Mutating a minibinder against a bacterial sensor histidine kinase

The target was a two-component sensor histidine kinase from Halalkalibacter akibai.

Target sequence: MSRMLELLGKMLRIGLSKGDSIITIEKELTYLDYYMRIQKIQLEDRFEFKIDSPKELEHYYIPKLTLQPFVENAVIHGFQDGRKGKVTISVQEEANHLIIKVIDNGIGFNTLTPSKNKLHTGGYGIRNVIERLDVYFGKETSVNVMNREEGGIMVLIRIPKVKEQSGIQHTTA

Starting binder sequence: EEKKEEFELIYLALEAYENGEDGLSESVLRLIKKAIKIEAKKYGFNIDFKKDKKSFEEFKKFVKKYL

Backbone model:
Amino acid sequence: MSRMLELLGKMLRIGLSKGDSIITIEKELTYLDYYMRIQKIQLEDRFEFKIDSPKELEHYYIPKLTLQPFVENAVIHGFQDGRKGKVTISVQEEANHLIIKVIDNGIGFNTLTPSKNKLHTGGYGIRNVIERLDVYFGKETSVNVMNREEGGIMVLIRIPKVKEQSGIQHTTA
Amino acid sequence: EEKKEEFELIYLALEAYENGEDGLSESVLRLIKKAIKIEAKKYGFNIDFKKDKKSFEEFKKFVKKYL
């Protein structure tokens, strides 16, 4: 049995689990770990990654595929010139919020170039993620994308802590 | 046995491609297609996702026999 098929199977069992558009951070990160392991095989080890997430924070909930588009951007577009790349995902807490960072050491993007399509990937653009977060969490969320001084991109996602799948609702005052 | 586990994973990949209603990303769909082509070749099937579904359906039928 090929290693790619094994990893893909594990990934699909998480991604295709029916019933919920909201999953734990643990499941979202596990899905991304399998995805990045497959990409490391495909890129013949020209790519590394690290997930830095305290276990006690992984029980909180996040909309499915919130991090996926940013990770895909980091892997697919951040290393287009063939340089060895690194992607880091970190999860931290700040009072009643989680701070999630997706960091790469790639080429970044040129904010002076009139190309709005750089931030879109397949069917899940950054705009779509912002809209989904707004639906589930309201204005208590933010997504910031910036070039790093040392090179690459940092995506900074701030969301409220939610402990229960059934407790996520539209914005309430 | 081990072959049943392998065929279960192949079948999961075939179903994911066919029913990709859960919003699988383009990147993930490419990985699914690649995995299916690799596994199908092991059993004498050459799948061309750009052409017709005939070999895909034949391979799916073959895999299903082992489930």

All structures and binding effects described here were predicted by computation rather than measured.

1. The first mutant combined S27F and K34H in the binder's second helix. Ser27 had hydrogen-bonded to target Tyr35 and touched Glu72, while Lys34 had hydrogen-bonded to target Gln42 and touched Met4. The mutant ranked lower than the starting design, which remained the current lead. Phe27 kept only the Glu72 contact and His34 found no stable partner, so lost hydrogen bonds may have contributed.

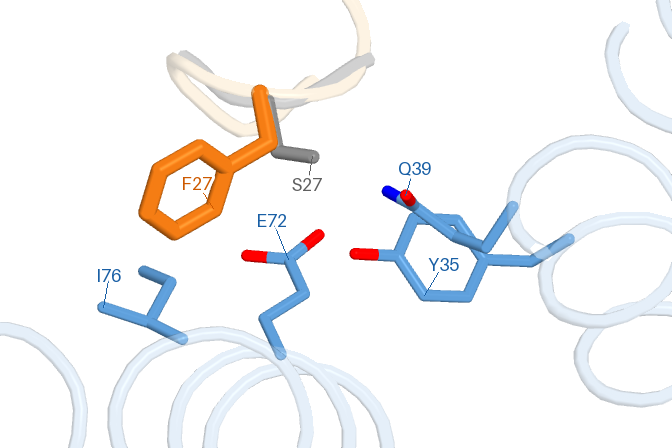
S27F is shown with the old side chain gray, the new one orange, and target Tyr35, Gln39, Glu72 and Ile76 blue. The close-ups each come from a single predicted structure, whose polar contacts are dashed; only those that persist from model to model count as bonds in the text.

2. L9D, I10G and K34S altered Leu9, which lay against target Met1, Leu5 and Gly9, Ile10, which met target Leu5, and Lys34, the partner of target Gln42. Predicted affinity fell sharply. Ser34 kept the hydrogen bond, and Asp9 formed a salt bridge with target Arg13 but approached the like-charged target Glu6. Repulsion and the loss of cover over Leu5 probably outweighed the bridge.

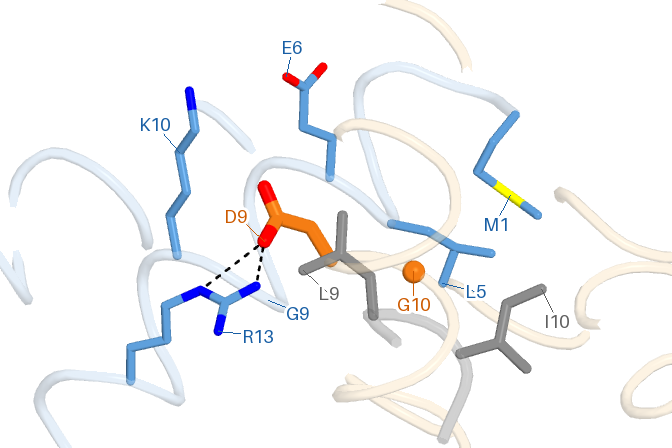
L9D and I10G appear with target Met1, Leu5, Glu6 and Arg13.

3. K34Q and E39L replaced the binder's hydrogen-bond partners for target Gln42 and Ser2, respectively. The pair was expected to hurt badly. Gln34 still bonded to Gln42, whereas Leu39 touched target Leu5 without bonding to Ser2, and binder Ile10 slipped off Leu5. These modest differences did not readily explain so large a drop.

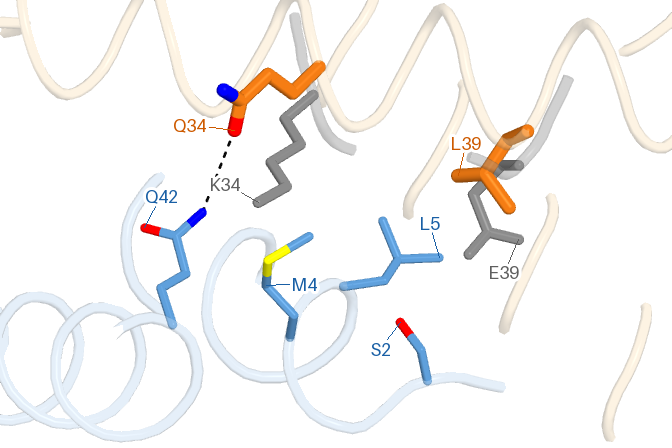
K34Q and E39L are drawn with target Ser2, Met4, Leu5 and Gln42.

4. S25R changed a loop serine bonded to target Glu72, and E39V changed the glutamate beside target Ser2 and Leu5. This mutant ranked worse. Arg25 made a salt bridge with Glu72, but Val39 had no lasting contact and binder Ser27 lost its bond to target Tyr35. The new charge pair apparently could not offset the losses.

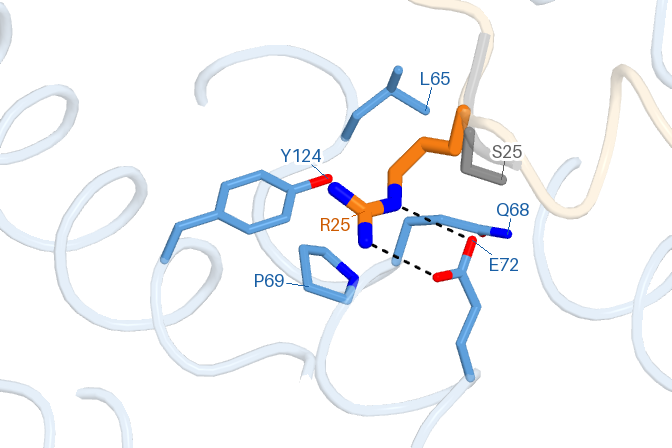
S25R is shown near target Gln68, Pro69 and Glu72.

5. L24Y, S27I and L31F enlarged three binder residues: Leu24 by target Leu16, Ser27 by target Tyr35 and Glu72, and Leu31 by target Met4, Tyr35 and Ile38. Predicted affinity fell. The new side chains additionally reached target Leu12, Thr121 and Gln39, respectively, but Ile27 could not hydrogen-bond to Tyr35. Extra packing may have been a poor substitute for that bond.

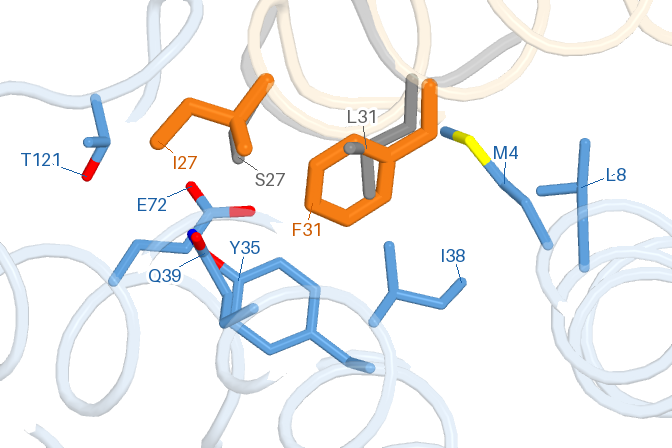
L31F and S27I appear among target Met4, Tyr35, Ile38, Gln39 and Glu72.

6. L24S, S27I and K34I replaced side chains touching target Leu16, Tyr35 and Gln42, respectively. The mutant ranked far lower. Ser24 made no persistent contact, and the isoleucines packed against the target without the hydrogen bonds to Tyr35 and Gln42. Removing both polar anchors was a plausible cause.

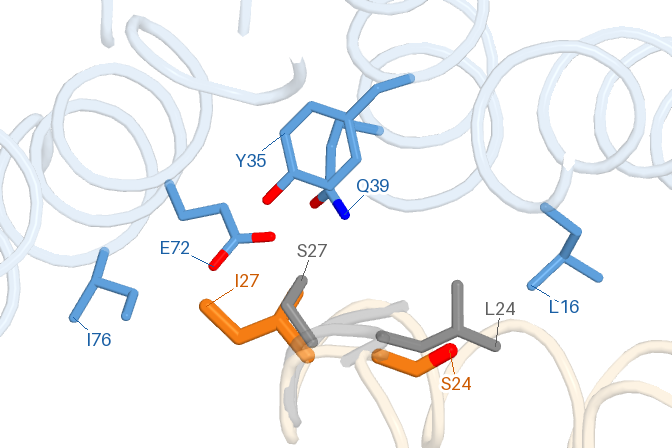
S27I and L24S are drawn with target Leu16, Tyr35, Glu72 and Ile76.

7. S27F was next paired with K34N, again changing the partners of target Tyr35 and Gln42. These mutations were expected to hurt. Phe27 rested on Tyr35, binder Leu31 lost its contact with that ring, and Asn34 held no steady partner. As in mutant 1, the bonds to target Tyr35, Gln42 and Ser2 all vanished, suggesting a shared cause.

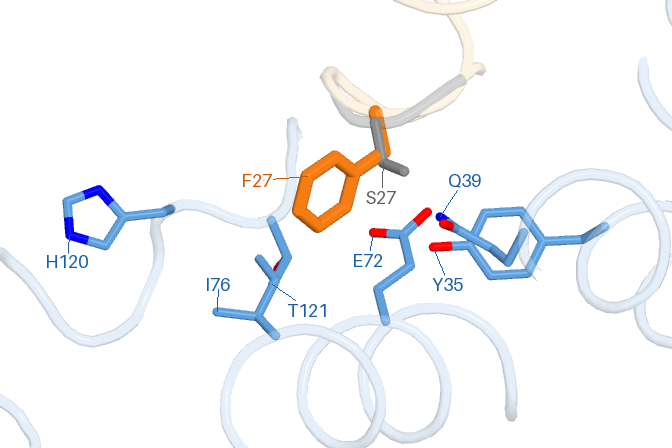
S27F is shown beside target Tyr35, Gln39, Glu72 and His120.

8. D22H altered a loop aspartate with no regular target contact, and I32Y altered a second-helix isoleucine seated on target Leu8 and Leu12. Predicted affinity fell steeply. His22 stayed unengaged, while Tyr32 touched both leucines and bonded to the Leu8 backbone. However, binder Leu9 and Leu12 lost contacts, so the bulky ring may have disturbed the first helix's fit.

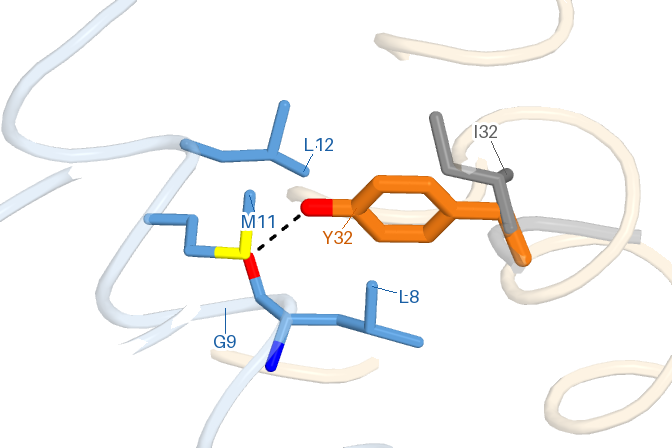
I32Y appears with target Leu8, Gly9, Met11 and Leu12.

9. A16P, D22G and I32P changed Ala16, which touched target Leu12, the unengaged Asp22, and Ile32, which touched target Leu8 and Leu12. The result ranked far worse. The complex could not be modelled reliably. Proline lacks the backbone hydrogen needed for helical bonding, so placing one in each of the first two helices probably damaged the fold.

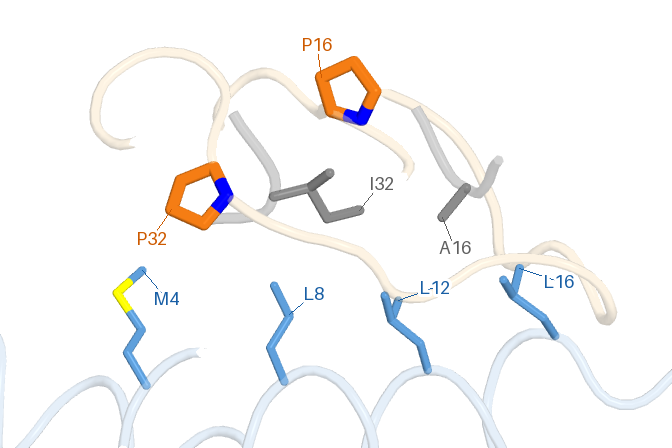
I32P and A16P, overlaid on the earlier design's pose, are shown with target Leu8, Leu12 and Leu16.

10. E6L, S27T and L31A replaced Glu6 beside target Met1, Ser27 beside target Tyr35, and Leu31 against target Met4, Tyr35 and Ile38. A large fall in predicted affinity followed. Leu6 still touched Met1 and Thr27 kept the hydrogen bond, but Ala31 reached only target Leu8. The hydrophobic packing lost at position 31 was the likeliest cause, though it was not isolated.

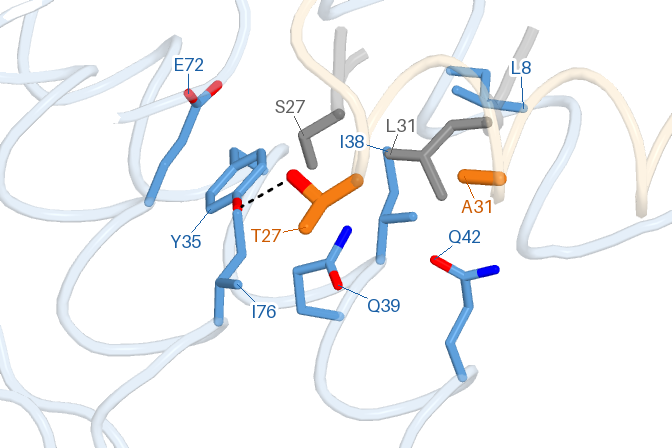
L31A and S27T are drawn with target Leu8, Tyr35, Ile38 and Ile76.

11. L9I, A35E and I38S changed Leu9 on target Met1, Leu5 and Gly9, Ala35, which grazed target Met4 and Leu8, and binder Ile38, which had no steady partner. The ranking was essentially unchanged, and the starting design stayed the current lead. Ile9 gave up Met1 while Glu35 packed against Met4 and Leu8, so gains and losses may have cancelled.

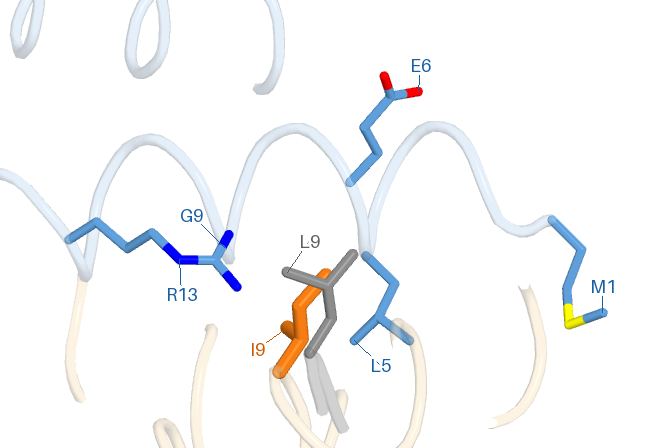
L9I is shown near target Met1, Leu5 and Gly9.

12. L9E, L12F and A16V all lay in the first helix. Binder Leu9 had touched target Met1, Leu5 and Gly9, binder Leu12 had touched target Gly9 and Leu12, and Ala16 had met that same target leucine. The mutant ranked higher and became the current lead. Glu9 formed a salt bridge with target Arg13 while retaining Met1 and Leu5, which the shorter Asp9 of mutant 2 had not done. Phe12 extended to target Arg13 and Val16 to target Leu16. Charge pairing and fuller hydrophobic packing could both have helped, but their contributions were not separated.

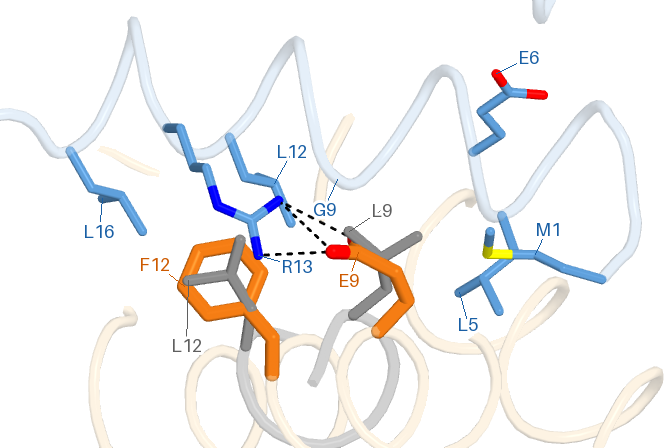
L9E and L12F appear with target Leu5, Gly9, Leu12 and Arg13.

13. In the new lead, E9L, L24E and I32T replaced the partners of target Arg13, of target Leu16, and of target Leu8 and Leu12, respectively. Predicted affinity fell markedly. Leu9 kept its packing without the salt bridge, while Glu24 and Thr32 only brushed their leucines. The missing bridge and the polar groups facing a greasy surface were both likely costs.

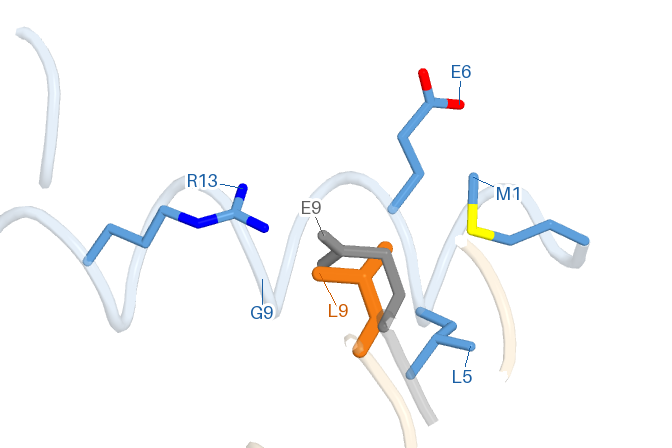
E9L is drawn with target Met1, Leu5 and Arg13.

14. F12G removed the ring lying across target Gly9, Leu12 and Arg13, and E39W replaced the glutamate beside target Ser2 and Leu5. This mutant ranked much lower than the current lead. No dependable binding arrangement emerged, leaving the cause uncertain, although glycine would be expected both to leave a gap and to weaken the helix.

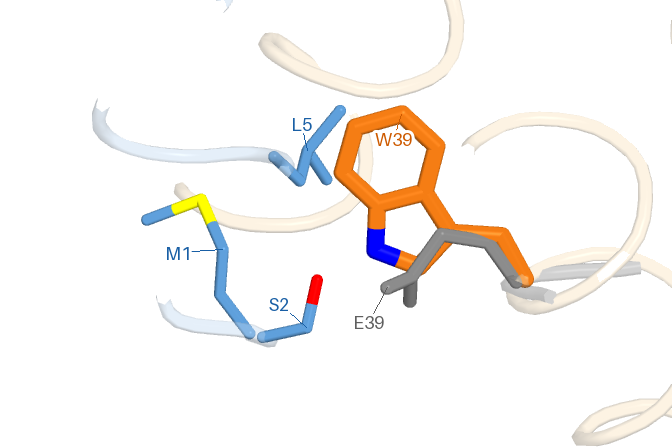
E39W, overlaid on the earlier design's pose, is shown with target Met1, Ser2 and Leu5.

15. E1S, E21L and I38L changed two loop glutamates without stable target contacts and an isoleucine that skimmed target Met4. Predicted affinity held about level, and the mutations were not kept. Leu21 reached target Leu16, while Ser1 stayed free and Leu38 remained marginal. These positions seemed peripheral to the interface.

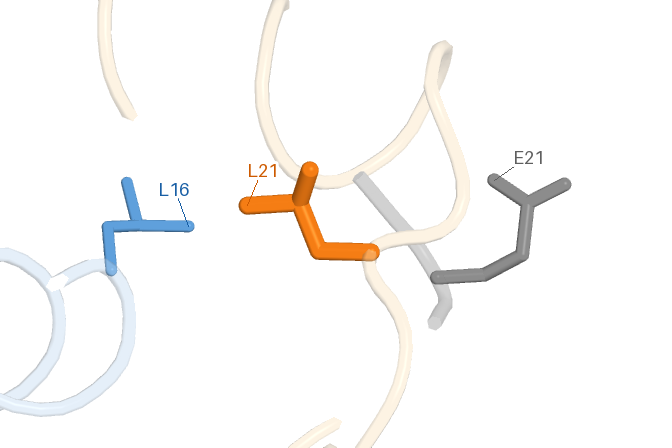
E21L appears beside target Leu16, with the old binder overlaid on the new pose.

16. E6R, I10E and V28T altered Glu6 on target Met1, Ile10 at the edge of target Leu5, and Val28 against target Met11 and Tyr35. Together they were expected to hurt severely. The binder shifted: Arg6 disengaged, Glu10 sat near target Glu6, Thr28 merely grazed target Leu12, and Ser27 lost its bond to Tyr35. Charge repulsion and weaker nonpolar packing probably combined.

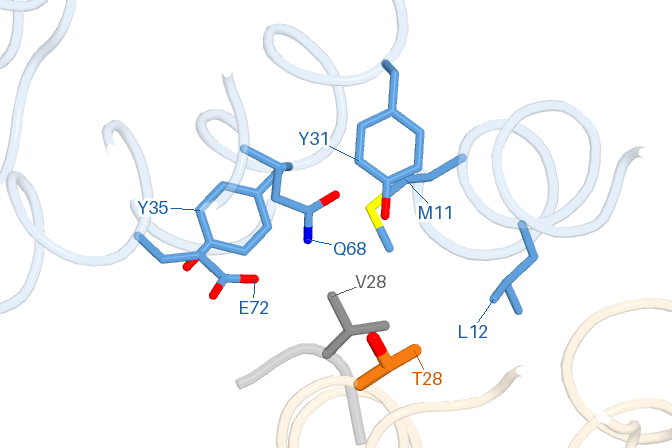
V28T is shown among target Met11, Leu12, Tyr31 and Tyr35.

17. L24R and E39L replaced the leucine on target Leu16 and the glutamate bonded to target Ser2. The mutant ranked about the same, so the current lead stood. Arg24 had no consistent partner, and Leu39 touched only target Leu5. Both lost interactions thus looked dispensable here, which cast suspicion on K34Q in mutant 3, although that background differed.

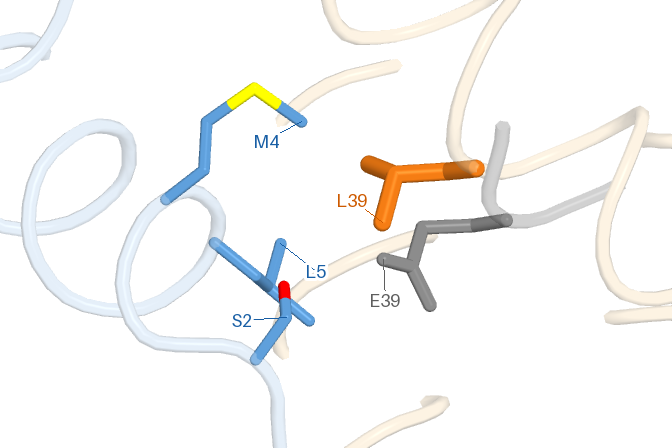
E39L is drawn with target Ser2, Met4 and Leu5.

18. A13V and A35V enlarged Ala13 in the first helix, which scarcely reached target Leu5, and Ala35 in the second, which touched target Met4. Predicted affinity rose, making this the current lead. Val13 met target Leu8, and Val35 met target Met4, Leu5 and Leu8. The valines probably filled spare hydrophobic space, outweighing the Met4 contacts lost by binder Leu31 and Lys34.

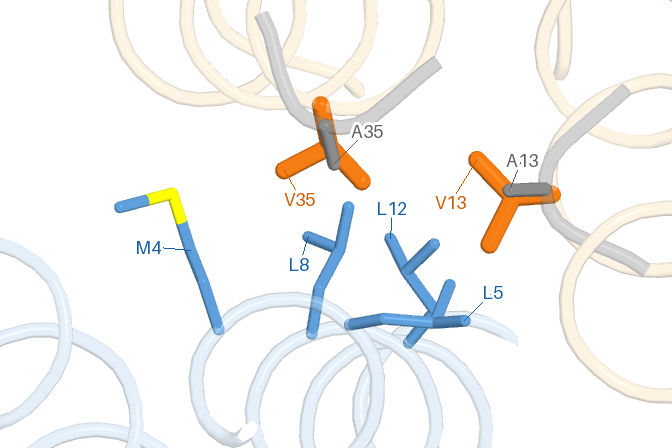
A35V and A13V appear with target Met4, Leu5, Leu8 and Leu12.

19. L24F and E26P changed Leu24, now only lightly touching target Leu12 and Leu16, and Glu26, which had no steady partner. The ranking hardly moved, and neither mutation was retained. Phe24 settled against both leucines and Pro26 against target Tyr124, with no evident net benefit. Proline was perhaps tolerated because it sat at the start of a helix.

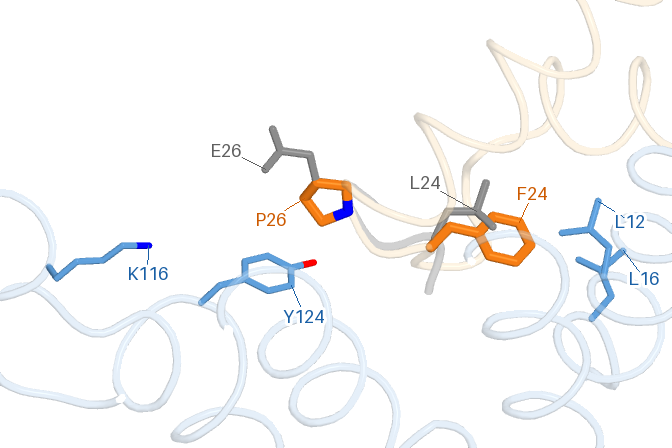
L24F and E26P are shown with target Leu12, Leu16 and Tyr124.

The best design overall was mutant 18, which ranked better than the start and carried L9E, L12F, A13V, A16V and A35V.

Final binder sequence: EEKKEEFEEIYFVLEVYENGEDGLSESVLRLIKKVIKIEAKKYGFNIDFKKDKKSFEEFKKFVKKYL

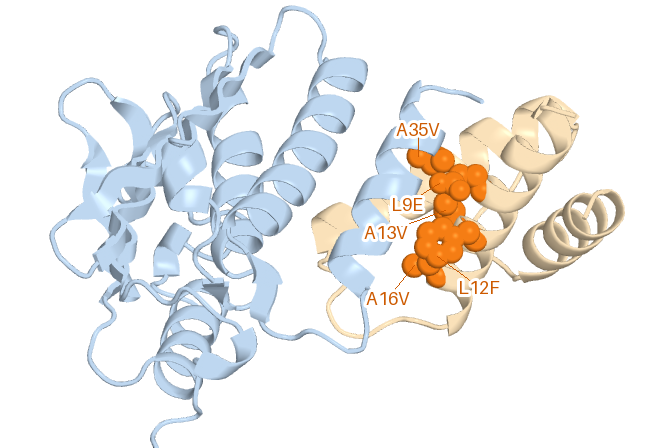
The final complex shows the target in pale blue and the binder in pale orange, with side chains changed from the start as orange spheres.

The predictions favored a binder that covered the target's hydrophobic strip of Met4, Leu5, Leu8, Met11, Leu12 and Leu16 with closely fitting nonpolar side chains. On the binder, this meant phenylalanine at 12 and valines at 13, 16 and 35, alongside the original Ile10, Val28 and Ile32, with Leu31 covering target Tyr35 and Ile38. The favored polar groups were a glutamate at 9 to reach target Arg13, a small hydroxyl side chain at 27 for target Tyr35, and lysine at 34 for target Gln42, with Ser25 retained beside target Glu72. Binder positions 1, 21, 24, 26, 38 and 39 accepted at least some substitutions.

The predictions disfavored proline or glycine within the contacting stretches of helix, acidic side chains close to target Glu6, threonine at binder positions 28 or 32, tyrosine at 32, alanine at 31, and large nonpolar residues at 27. Because every mutant combined mutations, each preference remained an inference. Overall, the predictions favored filling out the hydrophobic face while keeping the polar anchors around it.